User: The target is shikimate kinase from Syntrophobacteraceae, and the binder is a nanobody.

Target sequence: MKKGKIALIGFRATGKSLVGKILAMKTHWPLVDMDKELIASLGQDIDSYVRTYGWESFREAESKLLHALAERERLVVSTGGGVIERTVNREKLKEQFFVVWLRASPETIHARLLQDPETGANRPPLTHLPMENEIEEVLRRRAPLYEEIADLILDTDDASPEELVSRIILSAASS

Starting nanobody: DVQLVESGGGLVQPGGSLRLSCAASESAFSVFSMAWYRQGPGEQRELVAVIAWDDAIRYADSVKGRFTISRDNAKNMVYLLMSNLRPEDTAVYYCNRVNSEPWGQGTQVTVSS

Where is the site?

Advisor: It takes in target helix residues such as K36, E37, A40, S41, L65 and L69, the strand from L31 to D33, and loop residues G43 and R72. Numbering is sequential along each chain, rather than by an antibody scheme. None of these binders has been made or tested, so all structures and binding effects are predictions. Each mutant is compared with the working design, the best so far.

User: What does S33P do in the nanobody's CDR1?

Advisor: S33 hydrogen-bonds to the target's E37 through both backbone and side chain. The mutant is predicted to bind far more weakly, and it has no reliable pose. Proline lacks a hydroxyl and a backbone NH, so it probably cannot satisfy that carboxylate.

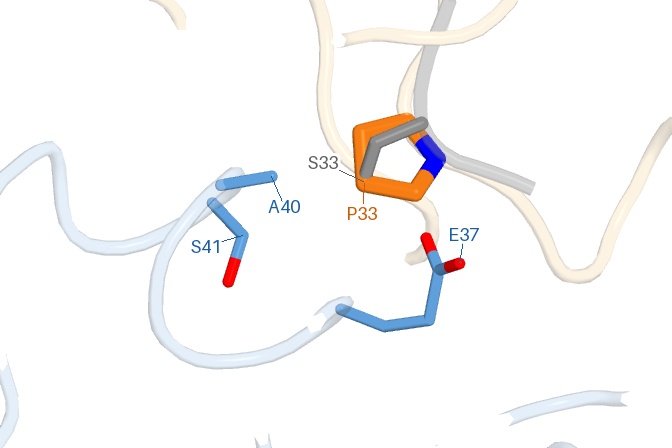
S33P near target E37, A40 and S41, with the old side chain gray, the new one orange and target residues blue. Throughout, dashed lines are the polar contacts of just the one model drawn; the text goes by what most predictions agree on, which may be fewer bonds.

User: What about V31D?

Advisor: V31, also in CDR1, rests against the target's L69 and R72. Predicted affinity is higher, and this becomes the working design. D31 forms a salt bridge with R72, a likely source of the gain. The binder's F32 also picks up target L69 and L75, and its V98 reaches target K36.

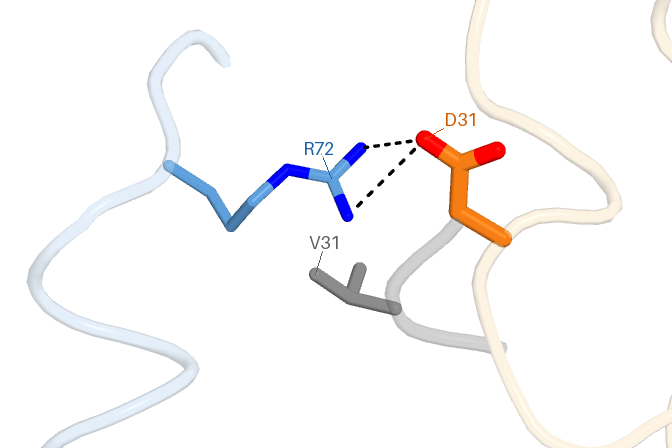
V31D beside the target's R72.

User: And N99K, in CDR3?

Advisor: N99 lies against the target's K36 and hydrogen-bonds to it through the backbone. The replacement is predicted to weaken binding. Lysine keeps both interactions, so the contacts don't explain the loss, though one positive charge beside another may be unfavorable.

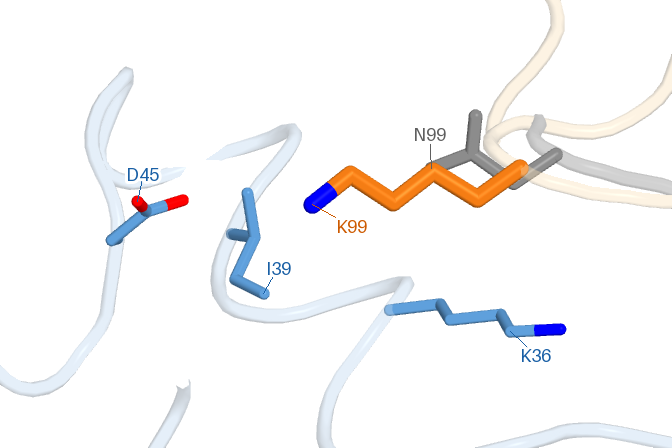
N99K with target K36, I39 and D45.

User: How does R97I fare?

Advisor: R97, in CDR3, hydrogen-bonds to the backbone of target L31 and forms a salt bridge with target E37. The mutant is predicted to bind much worse. No dependable pose emerges, which leaves the cause open; a branched, greasy side chain may fit this spot poorly.

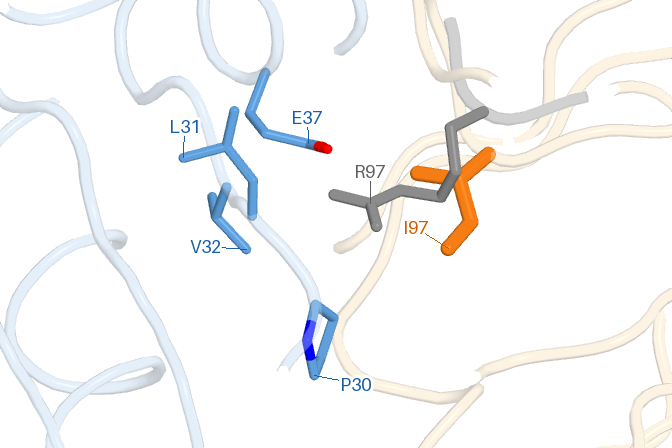
R97I near target P30, L31, V32 and E37.

User: What happens with F32D?

Advisor: The F32 ring sits against the target's V32, L69, R72 and L75. Predicted affinity is far lower. D32 makes a salt bridge with R72 but gives up the hydrophobic packing, and while binder R58 gains target L42, binder V98 leaves K36. A charge pair seems a poor trade for covering this nonpolar patch.

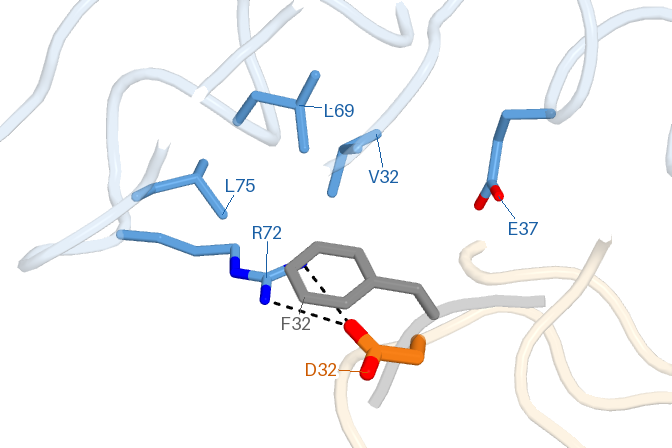
F32D among target V32, E37, L69, R72 and L75.

User: In CDR2, what does A52F do?

Advisor: A52 nestles against the target's A40 and S41. Phenylalanine is expected to reduce affinity sharply, and the binder's placement becomes uncertain. A methyl group lets the loop approach the helix closely, and there is probably no room for a ring.

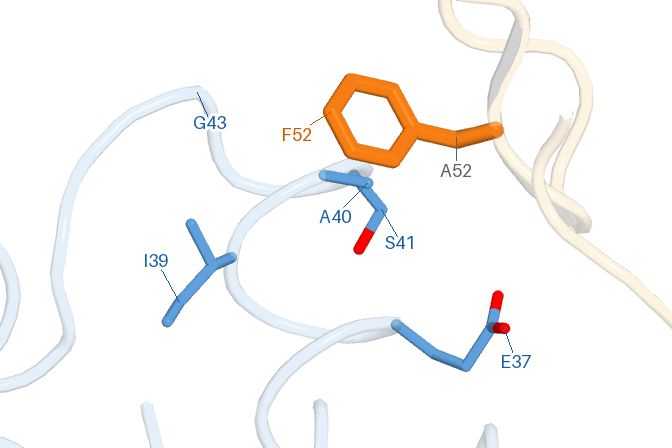
A52F by target E37, A40, S41 and G43.

User: And W53H next door?

Advisor: W53 spreads across the target's E37, S41, K64, L65 and A68, and hydrogen-bonds to S41. This mutant is predicted to bind far more weakly. With no trustworthy pose to inspect, a reasonable inference is that histidine is too small to cover that surface.

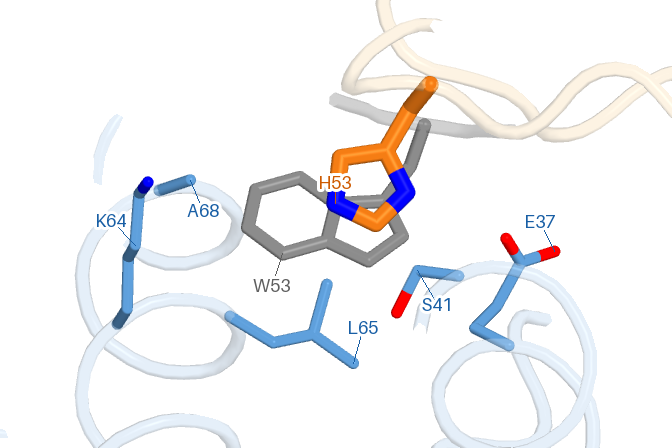
W53H with target E37, S41, K64, L65 and A68.

User: How does W53F compare with the working design?

Advisor: It replaces the same broad indole, along with its hydrogen bond to target S41. The mutant is predicted to bind much worse. F53 touches target E37, S41 and L65 but misses K64 and A68. Binder D54 gains a hydrogen bond to S41, while binder A52 loses target A40. Tryptophan's reach seems to matter beyond simply being aromatic.

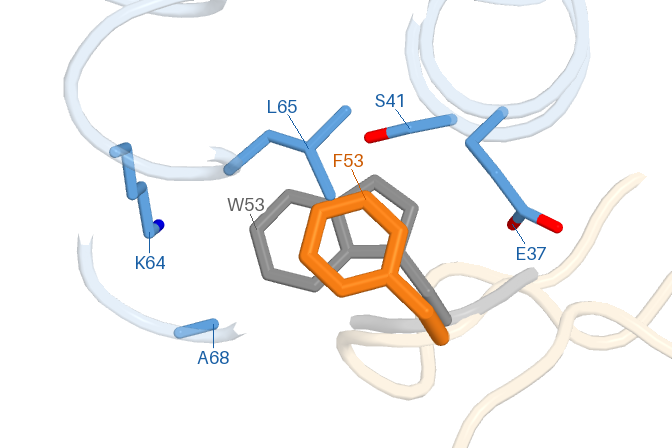
W53F with target E37, S41, K64, L65 and A68.

User: What about D31H/S33E together?

Advisor: D31 pairs with the target's R72, and S33 hydrogen-bonds to the target's E37. Predicted affinity falls steeply, and no pose is convincing. Histidine removes the negative charge facing R72, while glutamate brings one close to E37. Either could hurt, and this mutant cannot separate them.

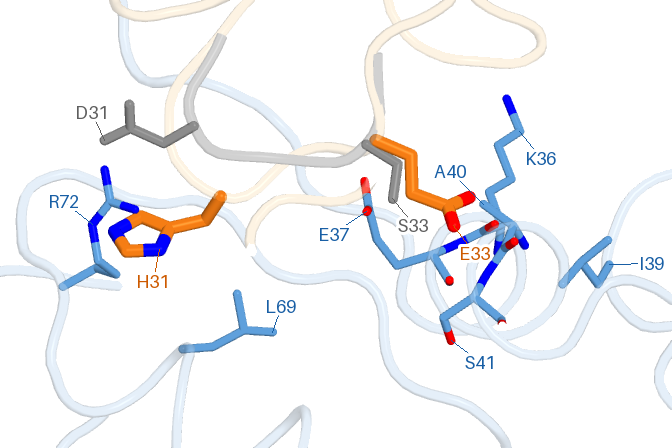
D31H/S33E near target K36, E37, L69 and R72.

User: What does R97Y give?

Advisor: The arginine being replaced binds target E37 and the L31 backbone. Tyrosine is predicted to weaken binding greatly. It finds no lasting partner, and binder F32, A52 and V98 lose target L69, A40 and K36, respectively. Its bulk may disturb how the surrounding loops sit.

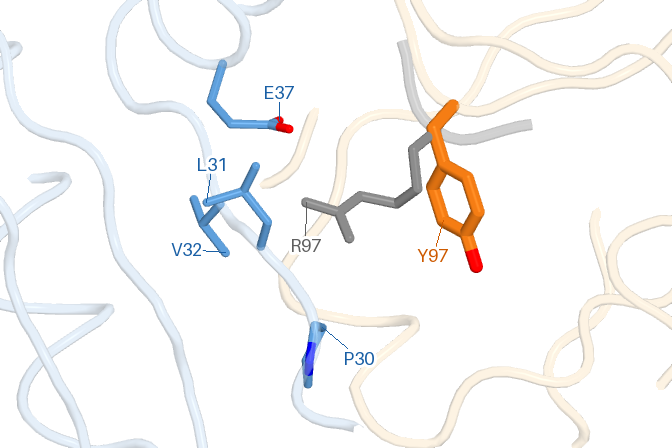
R97Y near target P30, L31, V32 and E37.

User: And F32N?

Advisor: F32 covers the patch formed by target V32, L69, R72 and L75. The mutant is predicted to bind far worse. Asparagine only grazes target L31, V32, E37 and R72; binder R97 also loses its bond to the L31 backbone, and binder V98 loses K36. Like aspartate, it is probably too small and polar for this patch.

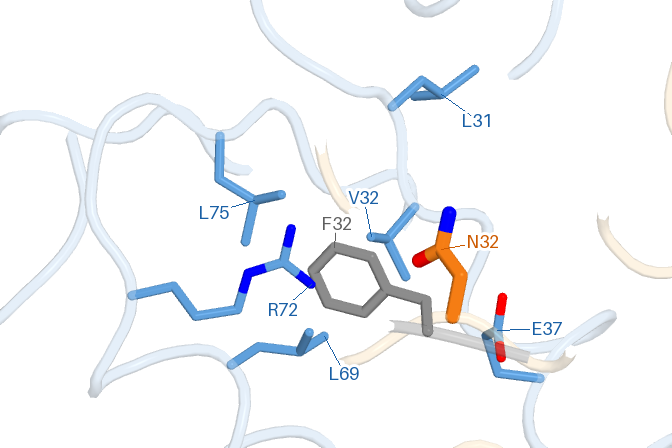
F32N among target L31, V32, E37, L69 and R72.

User: How does A28L/W53F do?

Advisor: A28, in CDR1, just brushes the target's R72, while W53 spans the helical surface from E37 to A68. The pair is expected to reduce affinity greatly. L28 stays peripheral, and F53 keeps only target S41 and L65, although binder D54 and R58 gain hydrogen bonds to target S41 and the L42 backbone, respectively. W53F alone carries a large predicted penalty, so it probably suffices to explain this one.

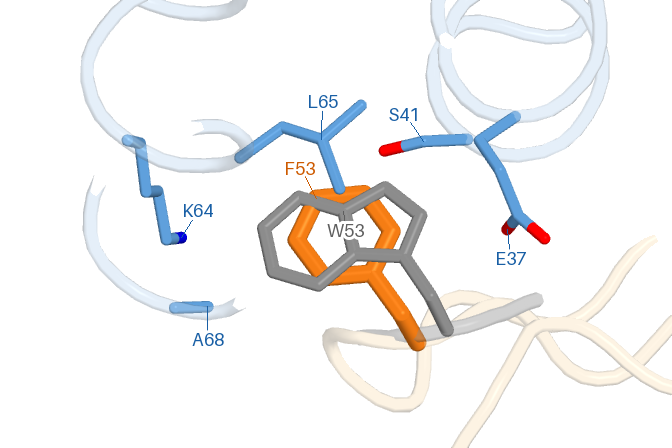
The W53F replacement with target E37, S41, K64, L65 and A68.

User: What about A56K/R58H, in CDR2?

Advisor: A56 makes only glancing contact with the target's S41. R58 lies against target G43 and hydrogen-bonds to the A40 backbone. The mutant is predicted to bind more tightly, so both replacements enter the working design.

K56 remains marginal, whereas H58 hydrogen-bonds to the backbone at target A40, S41 and G43. Binder V50 gains target A40 and D54 bonds to S41, while W53 loses S41 and F32 loses L69. Histidine may suit the exposed backbone at the helix end, but neither replacement is assessed alone.

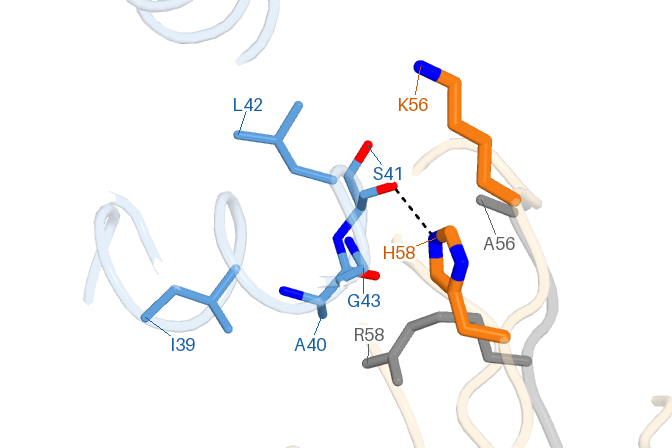
A56K/R58H by target A40, S41, L42 and G43.

User: And D31L/D54N?

Advisor: D31 holds the salt bridge to target R72, and D54 now hydrogen-bonds to target S41. Predicted affinity is much lower. The binder's L31 packs against target L69, R72 and L75, and its S30 gains a hydrogen bond to R72, but N54 hardly reaches S41. The new packing apparently fails to offset the lost polar interactions, though each replacement's share is unclear.

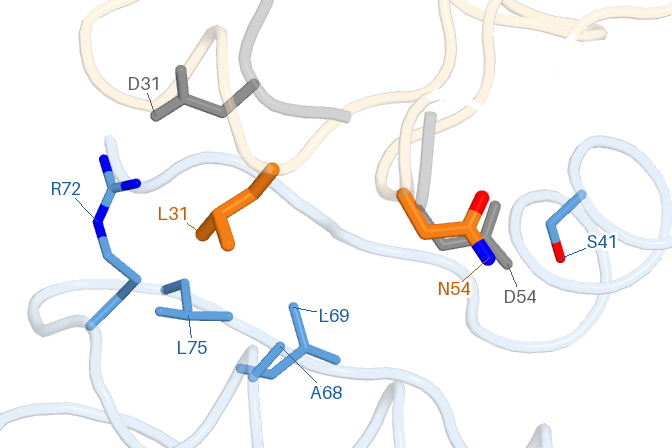
D31L/D54N with target S41, A68, L69, R72 and L75.

User: What happens with R97A/N99F?

Advisor: R97 engages target E37 and the L31 backbone, and N99 leans on target K36. This mutant is predicted to bind more weakly. The pose changes: A97 has no steady partner, while F99 sits against target M1, I6, T27, W29, I169 and A172 and bonds to the R74 backbone. The ring may be drawn to that largely hydrophobic surface, so the result says little about alanine alone.

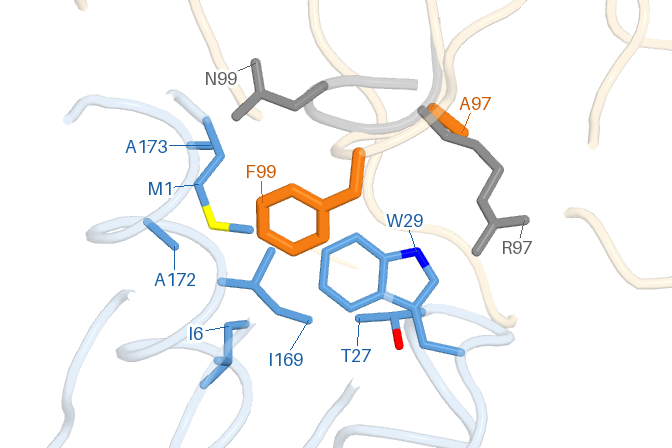
R97A/N99F with target M1, I6, T27, W29, I169 and A172.

User: What does S30D do?

Advisor: In the working design, this CDR1 serine has no persistent contact with the target. Predicted affinity is essentially unchanged, and the serine stays. Aspartate finds no partner either, though binder W53 regains target S41. The added charge is probably too far from the target to matter.

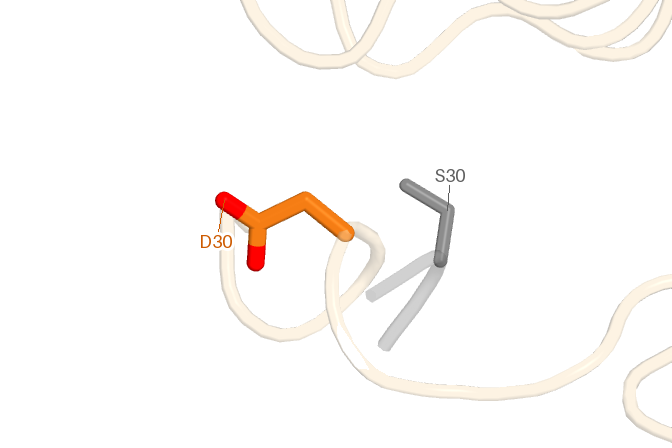
S30D, with no target residue near enough to be drawn.

User: How about F32L/D54W?

Advisor: F32 currently contacts the target's P30, V32 and R72, and D54 bonds to the target's S41. The combination is predicted to weaken binding severely, with no reliable pose. Leucine may cover less of the patch and tryptophan may crowd the helix, but their effects cannot be untangled.

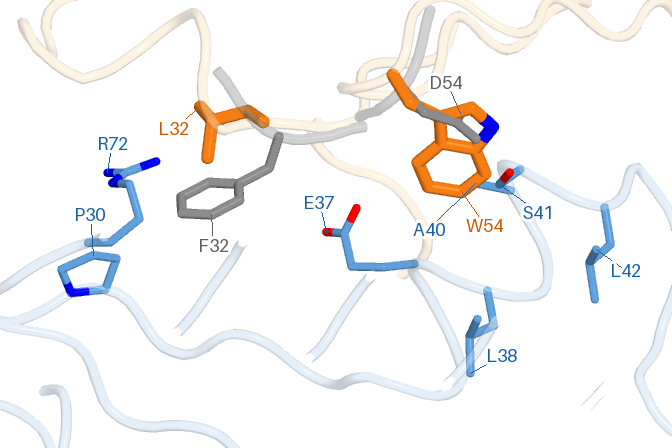
F32L/D54W near target P30, E37, S41 and R72.

User: And R97G?

Advisor: R97 still has its salt bridge to target E37 and its hydrogen bond to the L31 backbone. Glycine is expected to enhance affinity, and it joins the working design.

G97 makes no steady contact itself, but its neighbors shift. Binder V98 trades target A40 for E37, N99 trades K36 for V32, and H58 gains L42 while losing its bond to the A40 backbone. Extra room or flexibility may let CDR3 settle against the target. Arginine's contacts are thus dispensable, which suggests that isoleucine and tyrosine suffer from their shape or bulk.

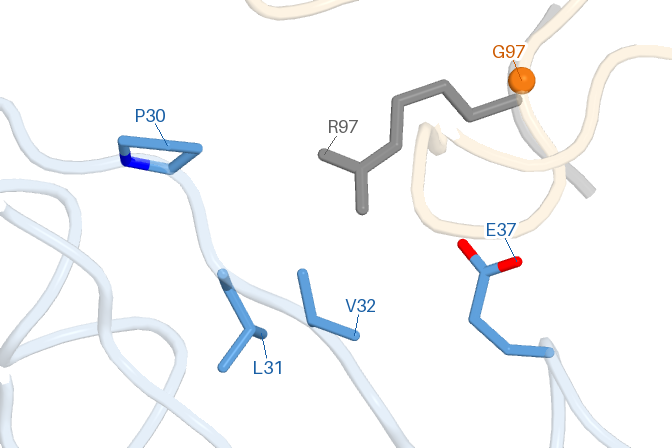
R97G near target P30, L31, V32 and E37.

User: Which design comes out best overall?

Advisor: It is V31D/A56K/R58H/R97G, which is predicted to bind far more tightly than the starting nanobody and has a confidently modelled interface.

Final sequence: DVQLVESGGGLVQPGGSLRLSCAASESAFSDFSMAWYRQGPGEQRELVAVIAWDDKIHYADSVKGRFTISRDNAKNMVYLLMSNLRPEDTAVYYCNGVNSEPWGQGTQVTVSS

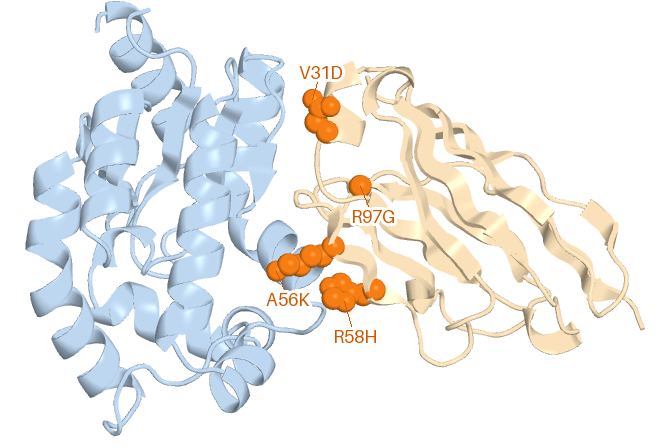
The final complex, with the target pale blue, the binder pale orange and side chains that differ from the start as orange spheres.

User: So what does this target want from a binder?

Advisor: The predictions favor large aromatic anchors with well-placed polar groups around them. In the binder, F32 covers target V32, L69 and R72, and W53 spans target E37, K64, L65 and A68. Position 31 does best with aspartate facing target R72, position 33 with serine bonding to target E37, and position 52 with a small side chain against target A40 and S41.

The best design also has D54 bonding to target S41 and H58 along the backbone at S41 and G43, though evidence for both comes from paired replacements. In CDR3, the predictions favor glycine at 97. Alongside it, V98 packs against target K36 and E37, N99 hydrogen-bonds to target E37 and the D33 backbone, and E101 pairs with target K21.

They argue against small polar residues at binder position 32, smaller rings at 53, proline at 33, bulk at 52, isoleucine or tyrosine at 97, and lysine at 99. A salt bridge seems to help when it adds to the packing, as at 31, and to be poor compensation when it displaces an anchor, as at 32.